The starting design was an 86-residue minibinder that sat against the strands and a neighbouring loop of small ribosomal subunit protein bS6 from Desulfurobacteriaceae.

Target sequence: MREYYYEMVYILRPTMSDEEIEKGIEKVNSYVERYGGEVLKVDRWGRRQLAYPINDYDKGYYVLEYIRTTKNDFVKNMENFFRINEDVLRFLTFRLKPSEVKELKEKLSAKGEESSPSQESKGEE

Starting binder sequence: QNPELQKKQLLATARVLRLAERLSKEEIAERIREVFEKYPAGGVDVQDVVDIYRNGTVRKALRFLQIQASSFDPGLAEEVYRAYTQ

Structure prediction before any mutation:
Amino acid sequence: MREYYYEMVYILRPTMSDEEIEKGIEKVNSYVERYGGEVLKVDRWGRRQLAYPINDYDKGYYVLEYIRTTKNDFVKNMENFFRINEDVLRFLTFRLKPSEVKELKEKLSAKGEESSPSQESKGEE
Amino acid sequence: QNPELQKKQLLATARVLRLAERLSKEEIAERIREVFEKYPAGGVDVQDVVDIYRNGTVRKALRFLQIQASSFDPGLAEEVYRAYTQ
């Protein structure tokens, strides 16, 4: 069965509290699972300035996630979810090439030996 | 927020990231700051780009530039990628 690996970058509204941000990420992750994906890593980049204001916001909360899936319609479904989610200001999805997948797998293995085990608290930043 | 200056800034930053195989992280960070001084567009904070690059990888910094670019022009995110890979 063919595996696909993706990077998803998305930006949440900056006015969300830290607790609302965490619930927002949990909601994104629940839809990743609903569409047949597995969240491998969540990198929280935090509140950062936008190049161009979106809905009068000049900042956003940036999240990068690494996803594994066997579903060839995963990206289509996930991007439809991002489009209707009022908390999401912007999103992009990138498919990893084989060399990038190898590098990711190596980092996930090495990270378990030296630092906190949680994917969500562990930035490969 | 000067759109033309912001476009030049993002593209020039991507070209600096192309040098990451040959230069240290600190040398790349310094060149990124120089790009932002040359193209002081507002909007994107140079410290955000430097932080993501230093604490992560060149690819993460590239993704940050690409999502920023997507706000201006659907094709600019691809132009940013090409500026890095050409």

The binder's fourth helix supplied most of the contacts, meeting hydrophobic target residues such as Val9, Trp45, Tyr62 and Leu92, along with several charged ones. Its third helix and the preceding loop lay along the target from Arg48 to Ala51. All structures and outcomes described here were computed, not measured.

The outcome of Arg63Lys, in the binder's fourth helix, was a large loss of predicted binding. Arginine had formed a salt bridge with target Glu7 and rested against Phe94, and lysine did both as well. The contacts therefore did not explain the loss, although arginine's flat guanidinium group may suit this spot better than a compact amine. The starting sequence remained the working design.

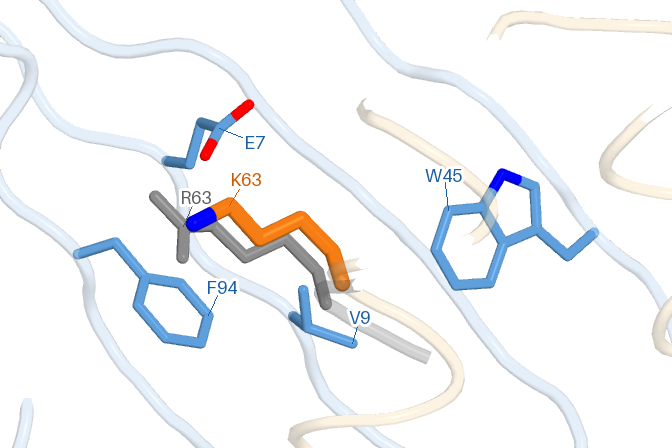
Arg63Lys, with the old side chain in gray, the new one in orange, and target Glu7, Val9, Trp45 and Phe94 in blue. Throughout, dashed lines are the polar contacts of just the one model drawn; the discussion ignores those that don't recur across predictions.

With Lys60Ala, a turn earlier in that helix, predicted binding improved over the working design. Lysine had paired with target Asp43 and leaned on Trp45, Leu64 and Glu125, but it also lay near the like charge of target Lys41. Alanine only grazed Trp45 and Leu64, while binder Arg63 reached target Val9 and binder Tyr81 gained a hydrogen bond to target Glu100. Relief from repulsion may have outweighed the lost contacts. The change was carried forward.

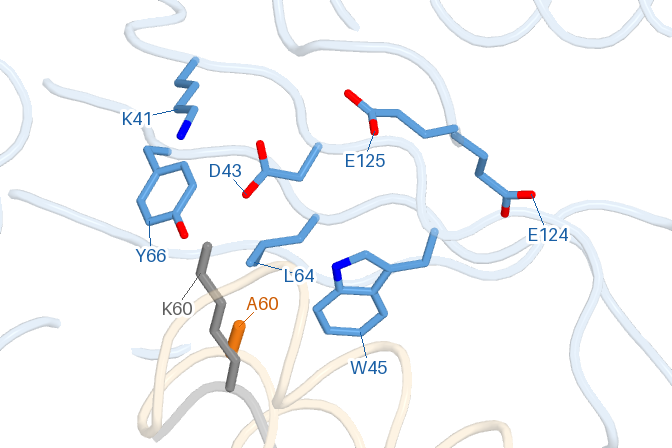
Lys60Ala among target Lys41, Asp43, Trp45, Leu64 and Glu125.

The consequence of Asp45Lys, in the loop before the binder's third helix, was preserved binding in the prediction. Either side chain lay against target Gln49, suggesting that the sign of the charge mattered little beside this neutral partner. Aspartate was kept.

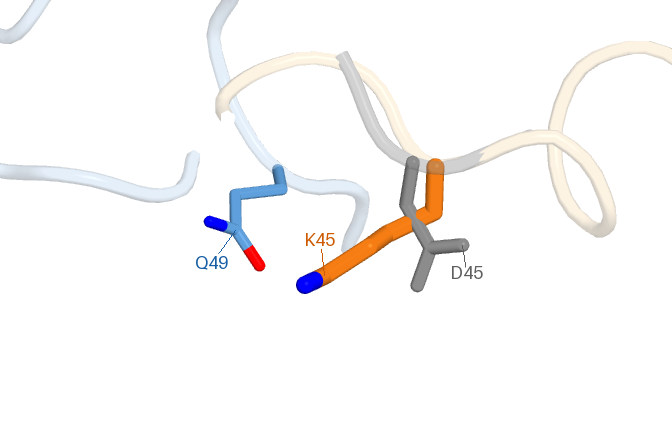
Asp45Lys beside target Gln49.

The Asp45Thr mutant showed reduced predicted binding. Threonine still met target Gln49, but the backbone hydrogen bond from binder Gly43 to that residue disappeared. Unlike aspartate and lysine, threonine branches close to the backbone and may have distorted the loop. The change was dropped.

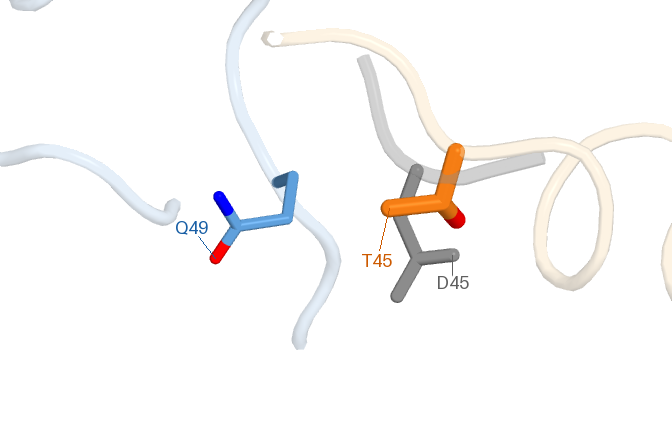
Asp45Thr beside target Gln49.

Arg63Leu, back in the fourth helix, seemed to hurt modelled binding severely. Leucine touched target Glu7 and Phe94 but could not form the salt bridge, probably leaving the acid poorly compensated beside a hydrocarbon. Among other shifts, binder Arg59 traded target Glu103 for Glu100, and binder Ser70 parted from target Leu92. Arginine stayed.

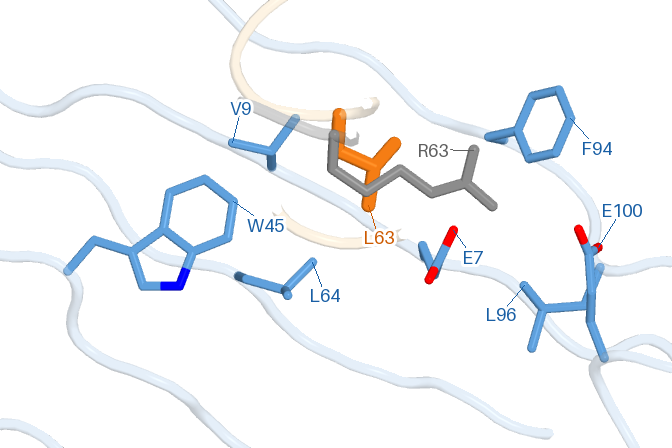
Arg63Leu with target Glu7, Val9 and Phe94.

The outcome of Arg63Met was a large drop in computed binding. Flexible methionine reproduced arginine's packing against target Val9 and Phe94, but not its salt bridge to Glu7. Since lysine had offered charge and methionine packing, the site seemed to need arginine's particular combination of charge, reach and hydrogen bonding. The mutant was set aside.

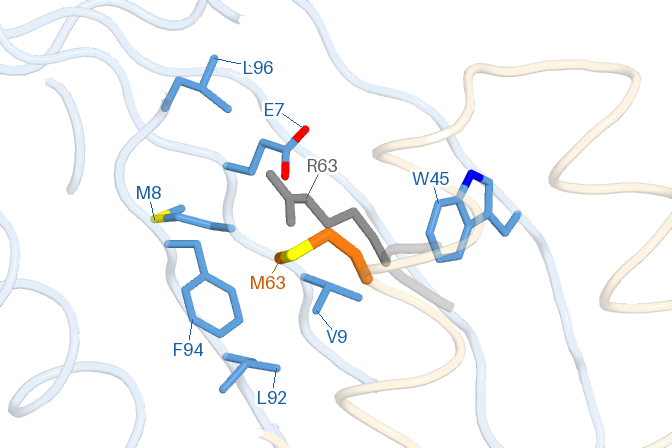
Arg63Met with target Glu7, Val9, Leu92 and Phe94.

With Ile67Arg, in the middle of the fourth helix, predicted binding deteriorated sharply. Isoleucine had filled a largely hydrophobic patch formed by target Val9, Ile11, Tyr62, Arg90, Phe91 and Leu92. The mutant could not be placed reliably on the target, so its contacts were unknown. Burying a long, positive side chain beside target Arg90 would plausibly be costly. Isoleucine was retained.

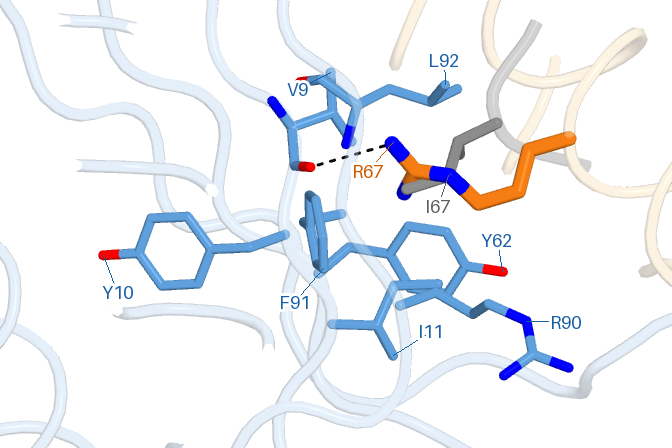
Ile67Arg with target Val9, Ile11, Tyr62, Arg90 and Leu92.

Ala77Gln, in the binder's fifth helix, had little consequence for predicted binding. Alanine had only brushed target Leu92, and the longer glutamine brushed Leu92 and Phe94 without settling against either. It was not adopted.

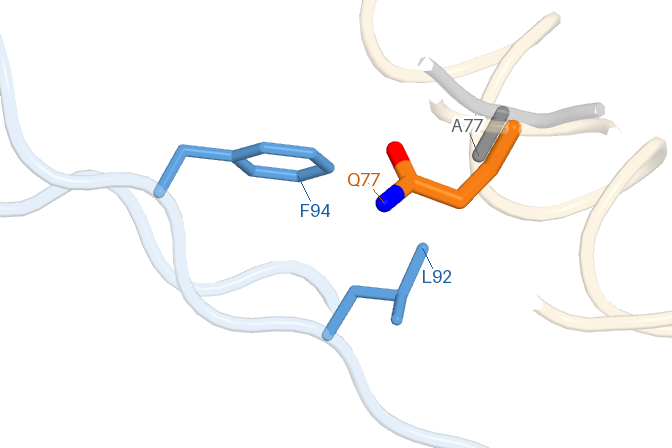
Ala77Gln near target Leu92 and Phe94.

The Ala77Ser mutant showed essentially unchanged modelled binding. Serine also made only glancing contact with target Leu92 and Phe94, so this position appeared too peripheral for a small or medium polar side chain to matter. Alanine remained.

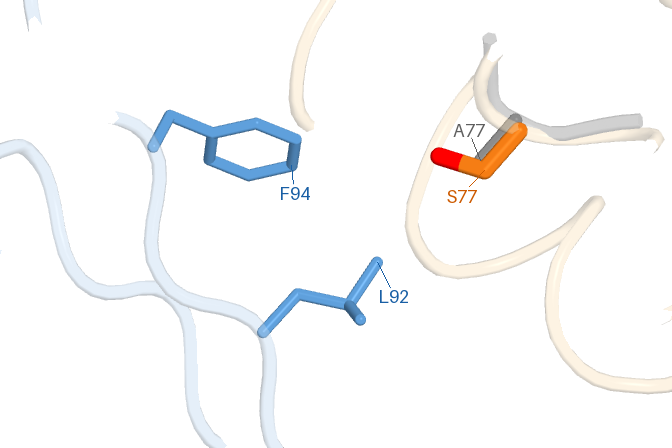
Ala77Ser near target Leu92 and Phe94.

Ser71Ile, near the end of the fourth helix, was predicted to help binding. Serine had scarcely reached target Tyr52 and Arg90, whereas isoleucine nestled against Leu50, Tyr52 and Ile54 in the target loop. Binder Pro3, Gln6 and Gln68 also gained contacts with that loop. The larger, nonpolar side chain probably covered hydrophobic surface that serine had left open. This change joined Lys60Ala in the working design.

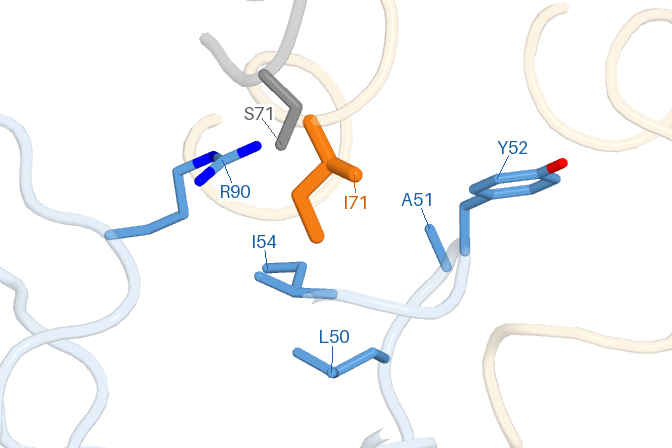
Ser71Ile with target Leu50, Tyr52, Ile54 and Arg90.

The outcome of Pro3Lys, in the binder's first helix, was no real change in predicted binding. Proline had rested on target Tyr52, but lysine found no stable partner, and binder Gln6 lost touch with target Ala51. These first-helix contacts apparently contributed little. Proline was kept.

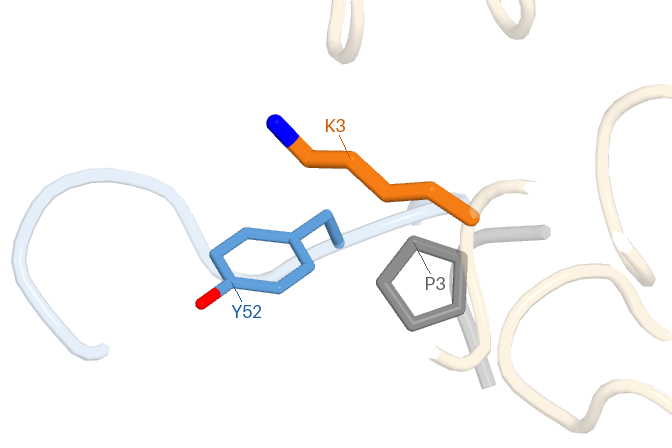
Pro3Lys near target Tyr52.

With Val44Leu, in the loop before the binder's third helix, computed binding held steady. Leucine kept valine's contact with target Ala51 and added Leu50. However, binder Gln68 lost its packing against Leu50 and its hydrogen bond to the backbone of target Gln49, and binder Ile71 left target Tyr52. The gain and losses may have cancelled, and valine stayed.

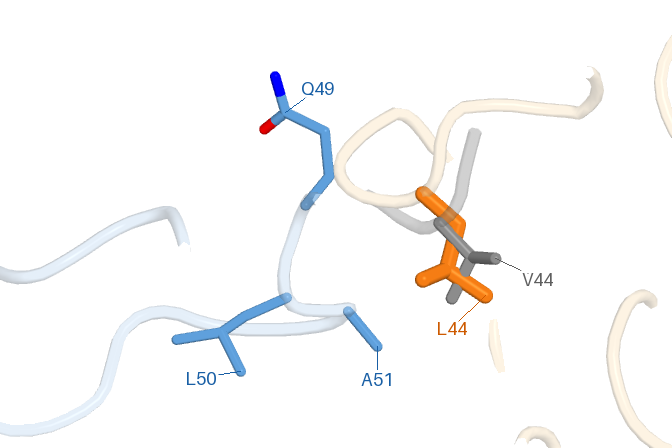
Val44Leu with target Gln49, Leu50 and Ala51.

The predicted consequence of Asp51Trp, in the binder's third helix, was preserved binding. Aspartate's salt bridge with target Arg48 gave way to tryptophan packing against the same residue. An aromatic ring can interact favorably with arginine, which may have made the exchange roughly even. It was not carried forward.

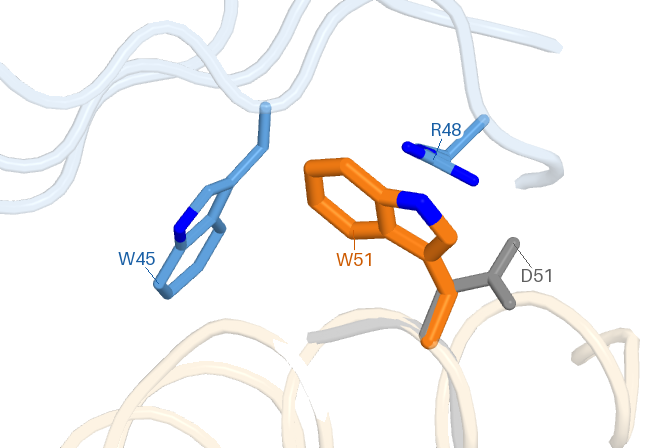
Asp51Trp with target Trp45 and Arg48.

The Phe72Val mutant, in the fourth helix, showed about the same predicted binding. Phenylalanine had lain against target Ala51 and Tyr52, while valine hardly reached Ala51. Neighbouring binder Ile71 exchanged contact with target Leu50 for Arg90. The ring seemed dispensable in this setting, but removing it offered no advantage and it was retained.

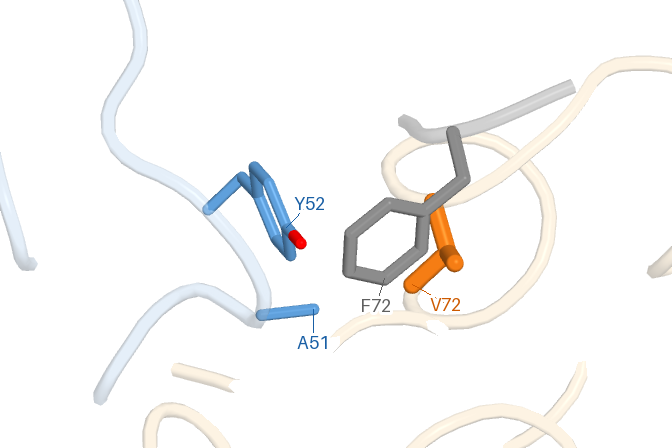
Phe72Val beside target Ala51 and Tyr52.

Glu26Phe, in the binder's second helix, seemed not to matter for modelled binding. Neither residue made lasting contact with the target, which probably explained why such different chemistry had so little effect. Glutamate stayed.

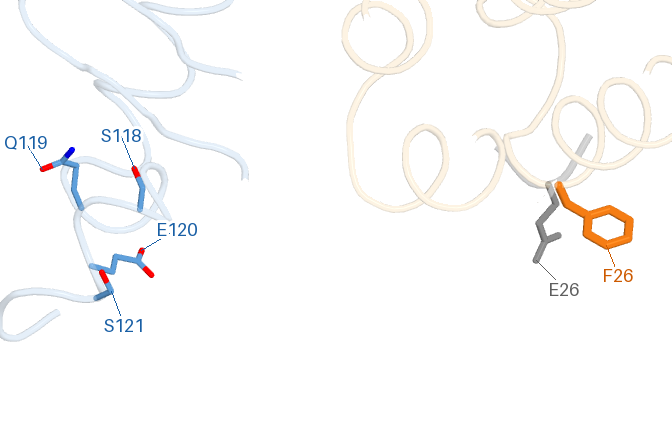
Glu26Phe with target Ser118, Gln119, Glu120 and Ser121.

The outcome of Phe64Leu, in the fourth helix, was no real shift in predicted binding. Leucine kept phenylalanine's contacts with target Trp45 and Tyr62, while binder Ile52 took over the packing against target Arg48. The hydrogen bond from binder Gly43 to target Gln49 also vanished, suggesting that its loss alone did not account for the Asp45Thr result. Phenylalanine was kept.

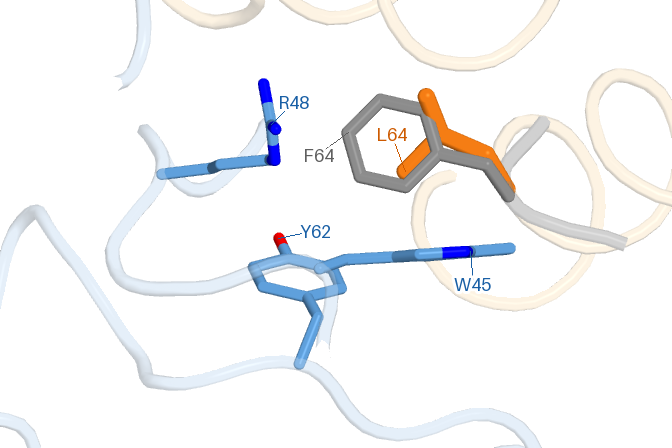
Phe64Leu with target Trp45, Arg48 and Tyr62.

The best design carried Lys60Ala and Ser71Ile. It ranked far above the start in predicted binding, and its interface was modelled with confidence.

Final binder sequence: QNPELQKKQLLATARVLRLAERLSKEEIAERIREVFEKYPAGGVDVQDVVDIYRNGTVRAALRFLQIQASIFDPGLAEEVYRAYTQ

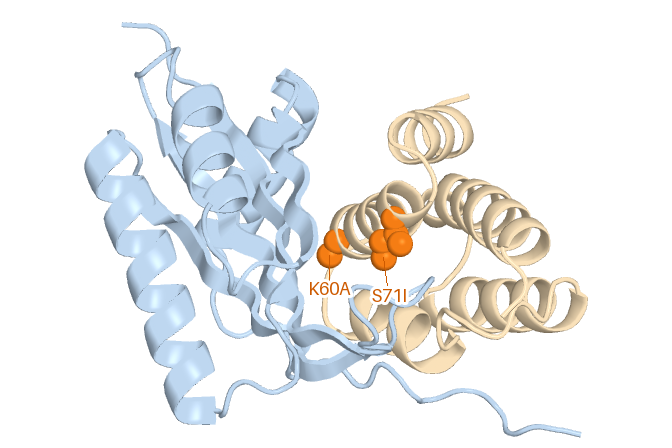
The final complex, with the target in pale blue, the binder in pale orange, and binder Ala60 and Ile71 as orange spheres.

For this target, the predictions favored an interface carried by the binder's fourth helix. They preferred Ile67 in the hydrophobic patch around target Val9, Ile11 and Leu92, Arg63 against target Glu7 and Phe94, and a nonpolar residue such as isoleucine at binder position 71 against target Leu50, Tyr52 and Ile54. Small, neutral alanine suited binder position 60. Binder Asp48, Arg59 and Gln68 supplied polar contacts but were never varied, while positions 3, 26, 44, 51, 64, 72 and 77 tolerated the changes tried. The predictions argued against replacing binder Arg63, even with lysine, and against arginine at position 67, threonine at position 45, or lysine at position 60 near target Lys41.